Target: Hypervirulence associated protein TUDOR domain-containing protein, from Bacteroidota: MIRQGSKVRWQWASGTASGKVIESWDHTVSKTIKGSQITRRGEPGNKALLIRQEDGDEVLKLESEVEKV
Starting design, an antibody Fv with heavy chain H: and light chain L:, each numbered sequentially: VH: EVQLLESGGGVVQPGGSLRLSCAASGFTISSYAMNWVRQAPGRGLEWVSAISVIRGSTYYADSVKGRFTISRDNSKNTLYLQMNSLRAEDTAVYYCAKDPYLGGILIIGIAEDYWGQGTLVTVSS VL: DIVMTQSPLSLPVTPGEPASISCRSSQSFVKSGDVDIIDWYLQKPGQSPQLLIYLVSNRFSGVPDRFSGSGSGTDFTLKISRVEAEDVGVYYCMQDFQYPFTFGQGTRLEIK

Computed backbone of the complex, before any changes:
């Protein structure tokens, strides 16, 4: 079960990236991240996740886009 | 090249049943959430039901919960709406519509908006 | 459920003049994200609906730049800077923020 505080990983470029879930939503979320509009259609069975990486960068992903570590 | 073709509409008495079909071509229906939207004669649009892409979760407007069932057959690339216990207020043109988000992700420049032509359901005594 | 309320419901316009359509939601979306999840559709006579504007202000592919969307909180607006004959139809705002999705009542735009 992915929830706030979970560590997750996902494919990025030629490798993997990882981070910690800091917030989640069961509805559509659109956020401006580093000047880009990022949108994910969250739902109860596939939540949208705000994830913080070690360098402090944030990303918005669906549960279906990540694996729990 | 994308097409959505609804069929299965007709005239039915109150309490009857119909199954609507929406045959998709030009895209794979399992890659997008799919919606049914209806429009009563001379009235506005009303969202009816959706089936999600990842988990296949189903959602319904309160007015149809327990009476309508959305489903899809990926091998036939077809969406269905089973309508039971029909009432006069269910009279409408029923549209199927593809969610613009690919797998729940909005991708600028790839998002697509497609609706079928609609199929008329008339519930009358 | 989120109720979407449009005004006016009927909008006669002289060709070449601007038009403005208001949509109000029964709740704000801001606390859940940075951008509201409000779309605008046009249904031309005898046709299926077509997407015009998504996420408040983004024009869908092929939509003329005379169409613009704006708003925040609970209040959203679609504007047409110069109405043309081809713009006749019924305009709907819609929230696809959360299920059940909901449409406004529609605004019928016609040439007078």
């Amino acid at each position: 079960m992915i929830r706030q505080g979970s560590k997750v990983r996902w494919q990025w470029a030629s490798g993997t990236a990882s981070g910690k879930v800091i917030e989640s939503w069961d509805h559509t979320v659109s956020k401006t991240i580093k000047g880009s509009q990022i949108t994910r259609r969250g739902e109860p069975g596939n939540k949208a996740l705000l994830i913080r990486q070690e360098d402090g960068d944030e990303v918005l992903k669906l549960e279906s886009e990540v694996e729990k570590v | 090249e994308v097409q959505l073709l609804e069929s299965g509409g007709g005239v039915v008495q109150p309490g009857g049943s119909l199954r609507l079909s929406c045959a998709a071509s030009g895209f794979t229906i399992s890659s997008y959430a799919m919606n049914w939207v209806r429009q009563a004669p001379g009235r506005g649009l009303e969202w009816v039901s959706a089936i999600s892409v990842i988990r296949g979760s189903t959602y319904y407007a309160d007015s149809v919960k327990g009476r309508f069932t959305i489903s899809r057959d990926n091998s036939k690339n077809t969406l269905y709406l089973q309508m039971n216990s029909l009432r006069a207020e269910d009279t409408a043109v029923y549209y199927c519509a593809k969610d613009p988000y690919l797998g729940g992700i909005l991708i600028i420049g790839i998002a697509e908006d497609y609706w079928g032509q609609g199929t008329l359901v008339t519930v009358s005594s | 459920d989120i109720v979407m309320t449009q005004s006016p419901l009927s909008l006669p316009v002289t060709p070449g003049e601007p038009a403005s359509i208001s949509c109000r939601s029964s709740q704000s979306f801001v606390k859940s994200g940075d951008v509201d999840i409000i779309d605008w559709y046009l249904q031309k006579p005898g046709q299926s609906p077509q997407l015009l504007i998504y996420l408040v202000s983004n024009r869908f592919s092929g939509v003329p730049d005379r169409f613009s969307g704006s708003g925040s909180g609970t209040d959203f607006t679609l504007k047409i800077s110069r109405v043309e004959a081809e713009d006749v139809g019924v305009y709907y705002c819609m929230q696809d923020f959360q299920y059940p999705f909901t449409f406004g009542q529609g605004t019928r735009l016609e040439i007078k």
Every structure and every verdict on binding below is computed from a modelled interface, not measured in a laboratory.

Mutant 1: H:G104W, L:S32V, L:D34Q

Three edits are made to the starting design. In CDR-H3, H:G104W swaps the smallest residue for the largest. In CDR-L1, L:S32V replaces a small polar side chain with an oily one, and L:D34Q removes a negative charge. How does the mutant compare?

Prediction: it ranks far lower, so the starting design stays the best so far. Before the edits, H:Gly104 pairs backbone to backbone with the target's Arg41, and L:Asp34 packs on the target's Lys31 and forms a salt bridge with it. L:Ser32 has no steady contact. The mutant's placement is too uncertain for its new contacts to be read. Neutral Gln cannot keep the salt bridge to Lys31, which may be part of the loss, but the three edits are not separated.

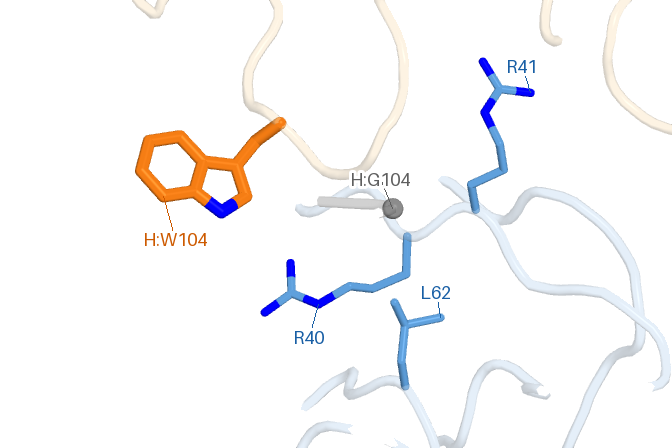
H:G104W, with the old side chain in gray, the new one in orange and target residues Arg40, Arg41 and Leu62 in blue; the mutant is laid onto the earlier design's pose. Only one of the repeated predictions is pictured each time, with dashes for its possible hydrogen bonds; only those that persist from model to model count as bonds in the text.

Mutant 2: H:L106S, L:S32F, L:F97R

Again from the starting design, H:L106S trades an oily CDR-H3 side chain for a small polar one, L:S32F adds an aromatic ring in CDR-L1, and L:F97R puts a positive charge in place of a ring in CDR-L3. Is this combination an advantage?

Prediction: no, it is expected to be severely damaging, and the best design so far is unchanged. H:Leu106 had packed on the target's Thr39. L:Phe97 had packed on His27 and paired its backbone with that of Thr28. No trustworthy arrangement emerges for the mutant, so the fate of these contacts is unknown. A plausible reason is that two nonpolar contact residues are lost at once.

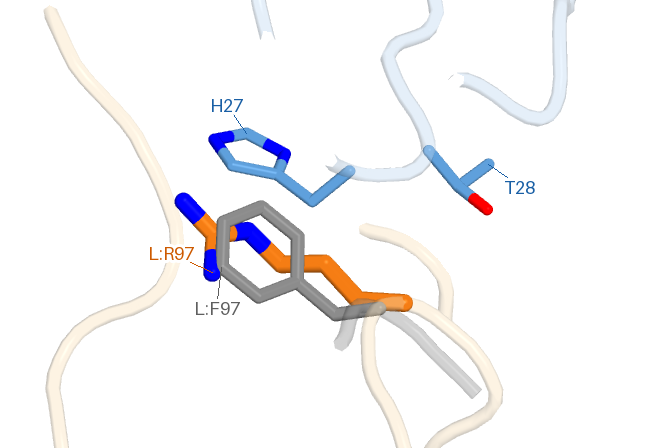
L:F97R beside target residues His27 and Thr28.

Mutant 3: H:D99W, L:D34E

Two acidic residues of the starting design change. H:D99W, in CDR-H3, replaces the acid with a large aromatic ring. L:D34E, in CDR-L1, keeps the charge on a longer side chain. What happens to binding?

Prediction: computed binding goes down by a large margin, and the edits are dropped. H:Asp99 had packed on the target's Arg41 and bridged to it, while L:Asp34 did the same with Lys31. The mutant's pose is again unreliable. Since Glu retains its charge and Trp has none, the lost partner for Arg41 is the likelier problem, though this mutant cannot prove it.

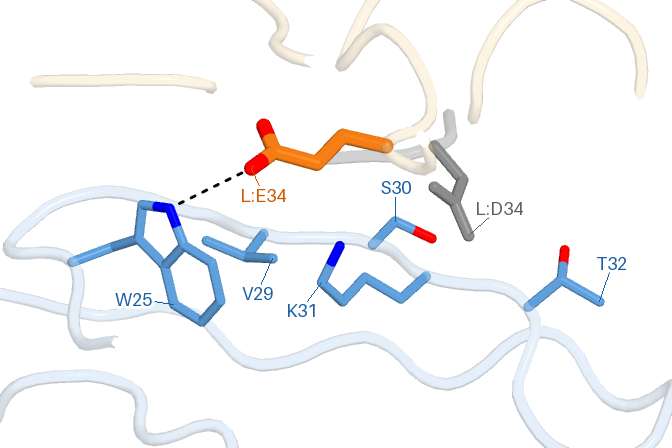
L:D34E near target residues Trp25, Val29, Ser30, Lys31 and Thr32.

Mutant 4: H:G103L, L:I37V

Here H:G103L gives a bare CDR-H3 position an oily side chain, and L:I37V shortens an oily side chain in CDR-L1. Does the starting design gain or lose?

Prediction: it gains; predicted binding is stronger, and both edits are carried into the best design so far. The contacts hardly move. Residue H:103 only grazes the target's Leu62 before and after, and L:Val37 still packs on Thr28 as Ile did. They do not explain the improvement, nor show which edit matters.

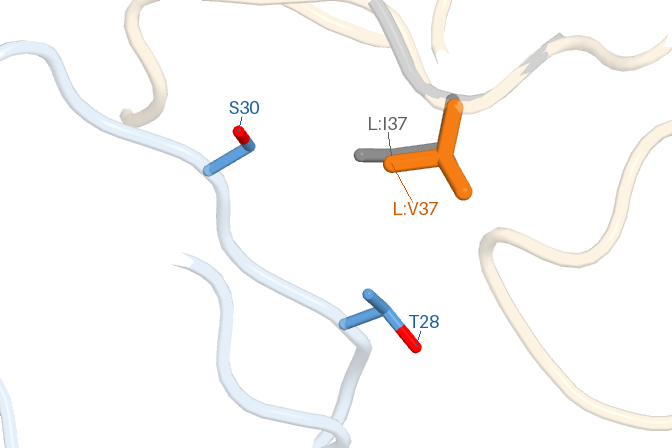
L:I37V near target residues Thr28 and Ser30.

Mutant 5: H:I105V, L:D96E

Both edits are conservative. H:I105V trims an oily CDR-H3 side chain, and L:D96E lengthens an acidic one in CDR-L3. Are such small changes tolerated?

Prediction: they are not; the mutant scores far below the best design so far, which stands. H:Ile105 had packed on the target's Arg40 and Glu65, but Val reaches only Arg40. L:Glu96 keeps its salt bridge with Arg41 and its backbone hydrogen bonds to Thr28 and Arg41, yet no longer packs on Arg41. Elsewhere, H:Leu106 loses its backbone pairing with Thr39. The smaller Val probably covers less of the target, but the edits remain tangled.

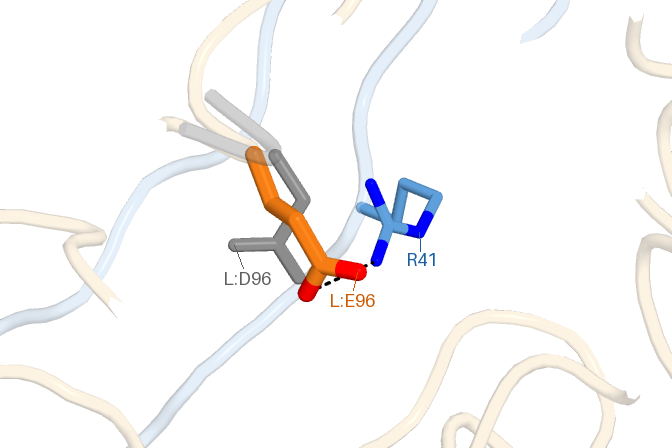
L:D96E beside target residue Arg41.

Mutant 6: H:S31K, H:G104N, L:Q98R

H:S31K adds a positive charge in CDR-H1, H:G104N gives a CDR-H3 glycine a polar side chain, and L:Q98R adds a positive charge in CDR-L3. What do they do together?

Prediction: the trio is advantageous, and all three edits join the best design so far. H:Asn104 keeps the backbone pairing with the target's Arg41 that Gly had. Its side chain adds hydrogen bonds to the Arg41 backbone and to Glu43, and it packs on Arg41. L:Gln98 had only skimmed His27; L:Arg98 packs on it and forms a salt bridge with Asp26. H:Lys31 makes no steady contact, as with Ser before it. The new polar and charged contacts likely help, but credit cannot be divided.

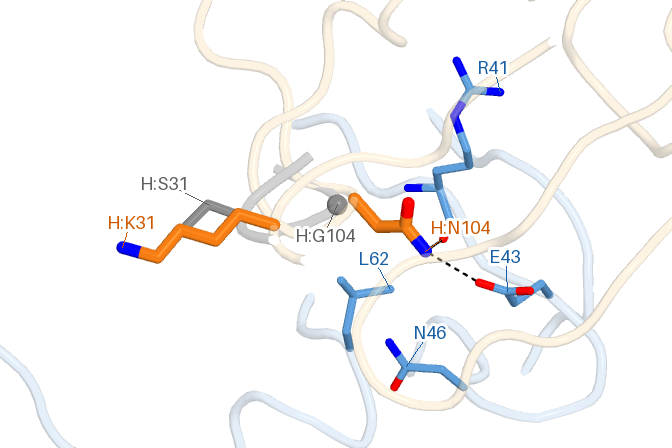
H:G104N and H:S31K near target residues Arg41, Glu43, Asn46 and Leu62.

Mutant 7: H:L106S, L:F101Y

H:L106S returns, now on the improved design and beside L:F101Y, which adds a hydroxyl to a CDR-L3 ring. Where does this mutant rank?

Prediction: far below the best design so far, which is kept. H:Leu106 had packed on the target's Thr39 and paired with its backbone; H:Ser106 merely brushes Gln37, Ile38 and Thr39. L:Tyr101 exchanges Phe's packing on Arg41 for a hydrogen bond to it. H:Asp99 now packs on Arg41, while H:Tyr101 stops packing on Thr28. Ser is probably too small and polar to replace Leu against Thr39.

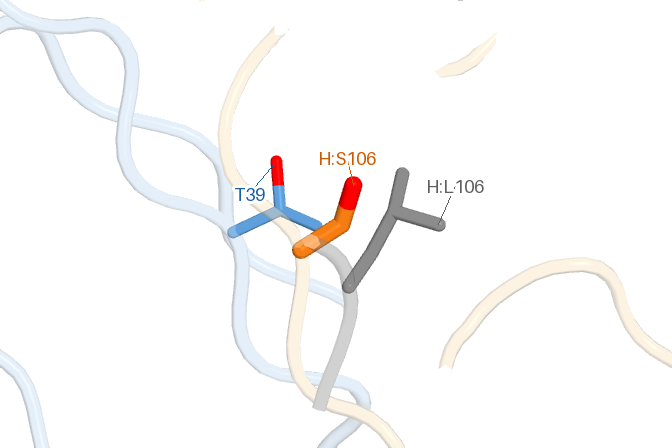
H:L106S beside target residue Thr39.

Mutant 8: L:D34E, L:F97Y

L:D34E is tried again in CDR-L1, this time with L:F97Y, which adds a hydroxyl to a CDR-L3 ring. Does the pair change the ranking?

Prediction: hardly at all; computed binding is about level, and the edits are not kept. L:Glu34 still packs on the target's Lys31 and bridges to it. L:Tyr97 preserves the packing on His27 and the backbone bonds with Thr28, and adds a hydrogen bond to His27. L:Val35 loses its packing on Gln37. Both swaps conserve the main character of the side chain, which fits the small effect.

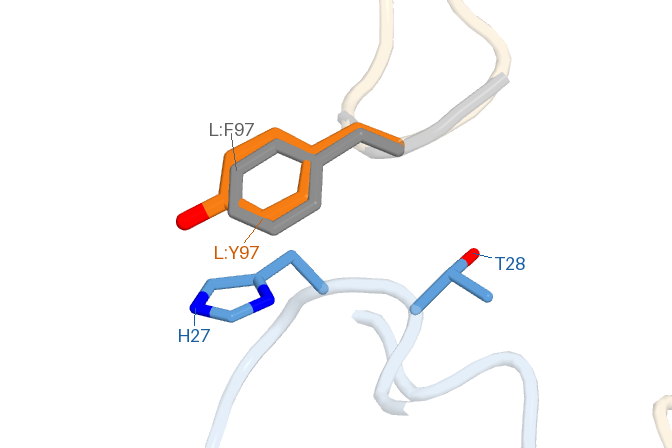
L:F97Y beside target residues His27 and Thr28.

Mutant 9: H:L103G, L:V37I, L:F97L

Two edits restore starting residues: H:L103G in CDR-H3 and L:V37I in CDR-L1. The third, L:F97L, replaces a CDR-L3 ring with a smaller oily side chain. How does the mutant fare?

Prediction: predicted binding is weaker, so the best design so far remains. Residue H:103 still just grazes the target's Leu62, L:Ile37 still packs on Thr28, and L:Leu97 still packs on His27 with its backbone bonds to Thr28 intact. One contact disappears, the packing of H:Ile105 on Glu65. Losing the aromatic ring beside His27 may contribute, but so may either reversal.

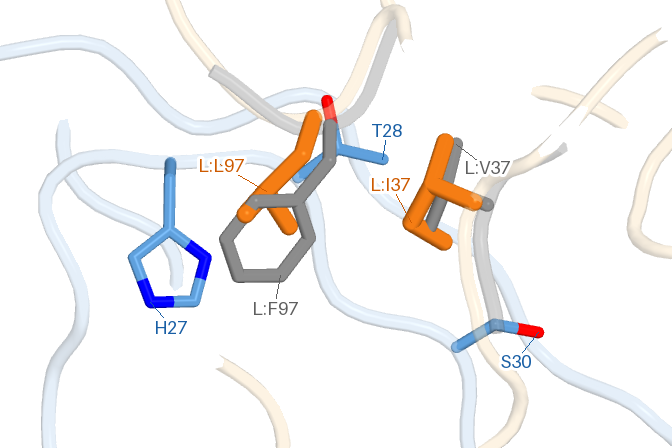
L:F97L and L:V37I near target residues His27, Thr28 and Ser30.

Mutant 10: L:I38L, L:F97Y

L:I38L rearranges an oily side chain in CDR-L1 without changing its size, and L:F97Y appears again in CDR-L3. Is there a shift this time?

Prediction: none worth counting; the mutant scores about even with the best design so far and is not adopted. Position L:38 has no steady target contact with either residue. L:Tyr97 again adds a hydrogen bond to the target's His27 while keeping the packing there and the backbone bonds with Thr28. The retained ring probably accounts for the tolerance.

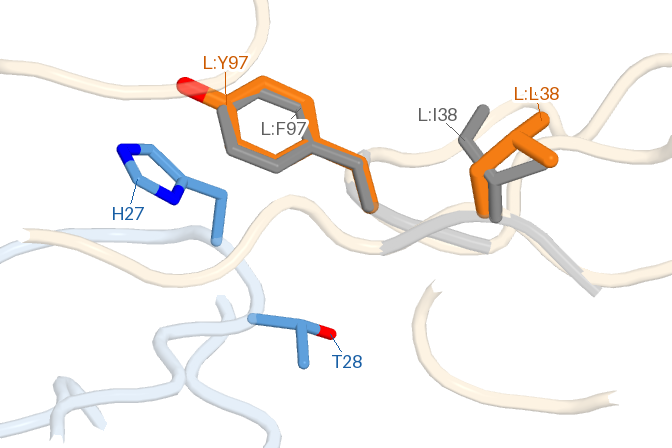
L:F97Y and L:I38L near target residues His27 and Thr28.

Mutant 11: H:Y59P, L:L55N

H:Y59P removes a ring and hydroxyl from CDR-H2, and L:L55N makes an oily CDR-L2 side chain polar. Can the design absorb both?

Prediction: yes, the pair is tolerated, with no real change in rank, and the best design so far stays. H:Tyr59 had hydrogen-bonded to the target's Glu43 and packed on Glu43 and Pro44; H:Pro59 has no steady contact. L:Leu55 had packed on Thr39, whereas L:Asn55 hydrogen-bonds to Gln37 and Thr39. H:Ile54 now packs on Asn46, and L:Asn58 hydrogen-bonds to Gln37, while H:Ile108 leaves Gln37. The new polar contacts may offset the lost ones.

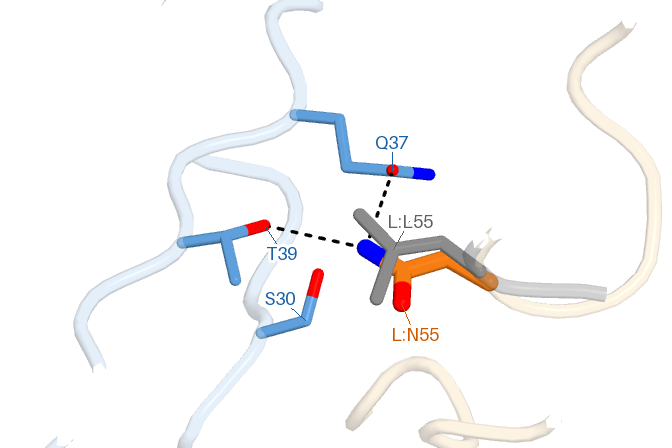
L:L55N near target residues Ser30, Gln37 and Thr39.

Mutant 12: H:S52T, L:L55F

H:S52T adds a methyl group in CDR-H2, and L:L55F puts a bulky ring in CDR-L2. Does extra size pay?

Prediction: it does not; this mutant ranks much lower and is set aside. Yet H:Thr52 keeps Ser's hydrogen bond to the target's Glu43 and also packs on it, and L:Phe55 packs on Thr39 as Leu did. The only listed loss is L:Val35's packing on Gln37. These contacts do not account for so large a drop.

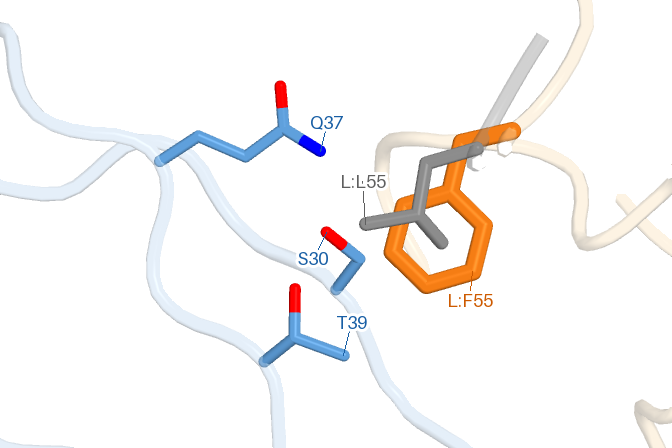
L:L55F near target residues Ser30, Gln37 and Thr39.

Mutant 13: H:Y101M, H:L103V, L:Y99Q

H:Y101M replaces a CDR-H3 ring with a flexible chain, H:L103V trims a nearby oily residue, and L:Y99Q replaces a CDR-L3 ring with a polar side chain. What is the verdict?

Prediction: strongly damaging, leaving the best design so far in place. H:Tyr101 had packed on the target's Thr28, Thr39 and Arg41. H:Leu103 had only brushed Leu62, and L:Tyr99 only Arg41 and Glu43. The model gives no dependable view of the mutant's contacts. Loss of the broad aromatic surface at H:101 is a reasonable suspect, not an isolated cause.

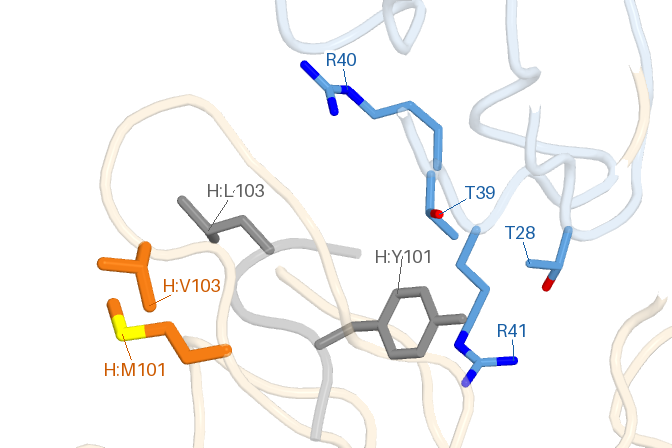
H:Y101M and H:L103V near target residues Thr28, Thr39, Arg40 and Arg41, with the mutant laid onto the earlier design's pose.

Mutant 14: H:Y101H, H:L106N, L:G33K

H:Y101H puts a smaller ring in CDR-H3, H:L106N makes an oily residue there polar, and L:G33K adds a positive charge in CDR-L1. Does the interface hold?

Prediction: computed binding falls sharply, and nothing is carried forward. H:His101 only skims the target's Arg41, where Tyr had packed on Thr28, Thr39 and Arg41. H:Asn106 loses both the packing and the backbone pairing with Thr39. H:Asn104 also gives up its contacts with Arg41. H:Arg55 packing on Asn46 and a backbone hydrogen bond from H:Leu103 to Arg40 do not compensate. L:Lys33, like Gly, has no steady contact. The smaller, more polar side chains probably cover the target poorly.

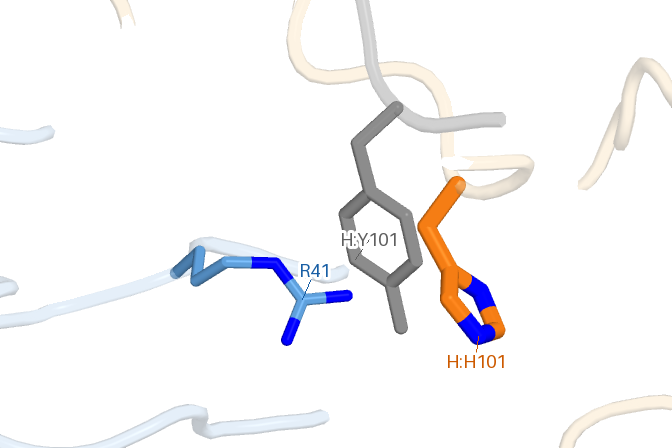
H:Y101H beside target residue Arg41, with the old binder laid onto the new pose.

Mutant 15: H:D99S, L:F97M

H:D99S removes a negative charge from CDR-H3 but stays polar, and L:F97M replaces a CDR-L3 ring with a flexible oily chain. Is this enough to hold the target?

Prediction: it is not; the mutant scores far below the best design so far, which survives. H:Ser99 makes a hydrogen bond to the target's Arg41 where Asp had a salt bridge. L:Met97 still packs on His27 and pairs with the Thr28 backbone, but one backbone bond to Thr28 goes. L:Asp96 loses its own backbone bond to Thr28, H:Tyr59 its bond to Glu43, and L:Val35 its packing on Gln37; L:Arg98 gains a hydrogen bond to His27. Losing the charge opposite Arg41 probably hurts.

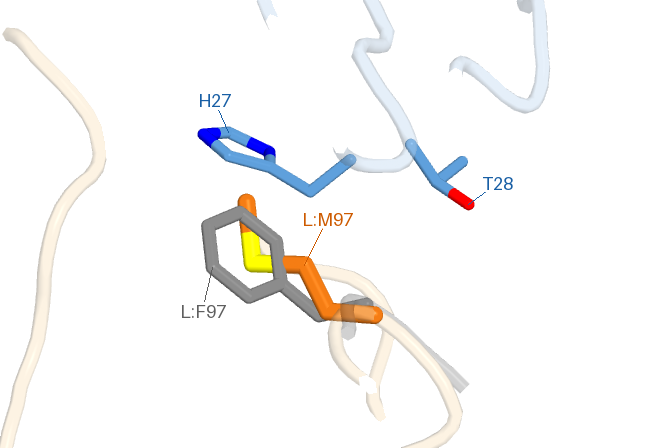
L:F97M beside target residues His27 and Thr28.

Mutant 16: H:I108P, L:I38L

H:I108P puts a rigid proline in CDR-H3, and L:I38L returns in CDR-L1. What is the result?

Prediction: the mutant ranks higher, and both edits enter the best design so far. H:Ile108 had packed on the target's Gln37; H:Pro108 makes no steady contact. Position L:38 has none before or after. Around them, L:Leu55 now packs on Ser30 and Gln37, and L:Asn58 hydrogen-bonds to Gln37, while L:Lys31 loses a salt bridge with Glu23. The light chain's added contacts with Gln37 may outweigh the lost one, but the edits are not separated.

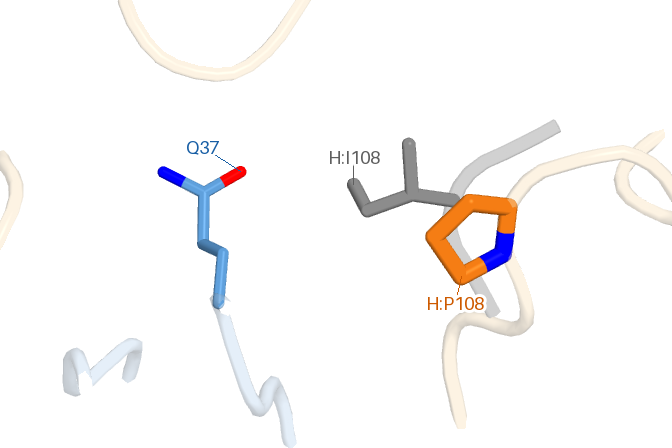
H:I108P beside target residue Gln37.

The overall best is this last mutant, which carries H:S31K, H:G103L, H:G104N, H:I108P, L:I37V, L:I38L and L:Q98R and is predicted to bind far more strongly than the start: VH: EVQLLESGGGVVQPGGSLRLSCAASGFTISKYAMNWVRQAPGRGLEWVSAISVIRGSTYYADSVKGRFTISRDNSKNTLYLQMNSLRAEDTAVYYCAKDPYLLNILIPGIAEDYWGQGTLVTVSS VL: DIVMTQSPLSLPVTPGEPASISCRSSQSFVKSGDVDVLDWYLQKPGQSPQLLIYLVSNRFSGVPDRFSGSGSGTDFTLKISRVEAEDVGVYYCMQDFRYPFTFGQGTRLEIK

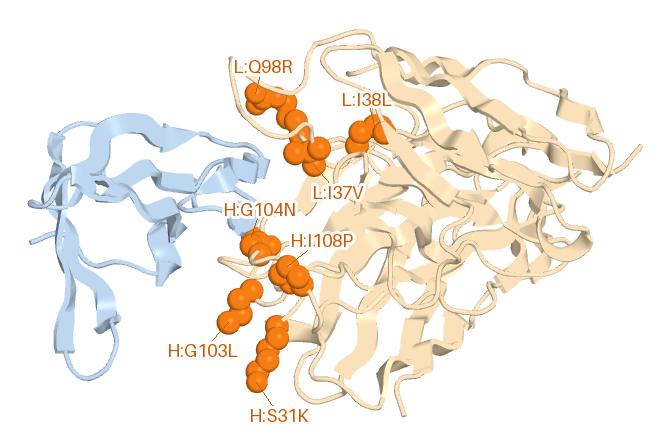
The whole final complex, with the target in pale blue, the binder in pale orange and the side chains that differ from the start as orange spheres.

What this target wants from a binder

The predictions favor acids facing the target's basic residues. H:Asp99 and L:Asp96 bridge to Arg41, and L:34 faces Lys31. Both mutants that remove the acid at H:99 fall far. At L:34, Glu is tolerated in one pair, while Gln appears only in a failing trio. L:D96E keeps its charge but also sits in a failing pair, so Asp is the safer choice there. In the other direction, L:Arg98 suits Asp26.

They also favor nonpolar or aromatic surface at a few positions. H:106 wants Leu against Thr39, as Ser and Asn both accompany large losses. H:101 wants Tyr, since Met and His do too. L:97 wants an aromatic ring beside His27: Tyr matches Phe, while Leu, Met and Arg all appear in weaker mutants. H:Ile105 is best left alone, on the evidence of one mixed mutant.

At H:104, Asn belongs to an improving trio and Trp to a failing one, which favors a modest polar side chain near Arg41 and Glu43. L:55 accepts Asn in a neutral pair, but Phe appears in a poor one.

Avoid, then, removing acids near Arg41 or shrinking the oily and aromatic contacts of CDR-H3. Most edits were tested together, so these are leanings, not proofs.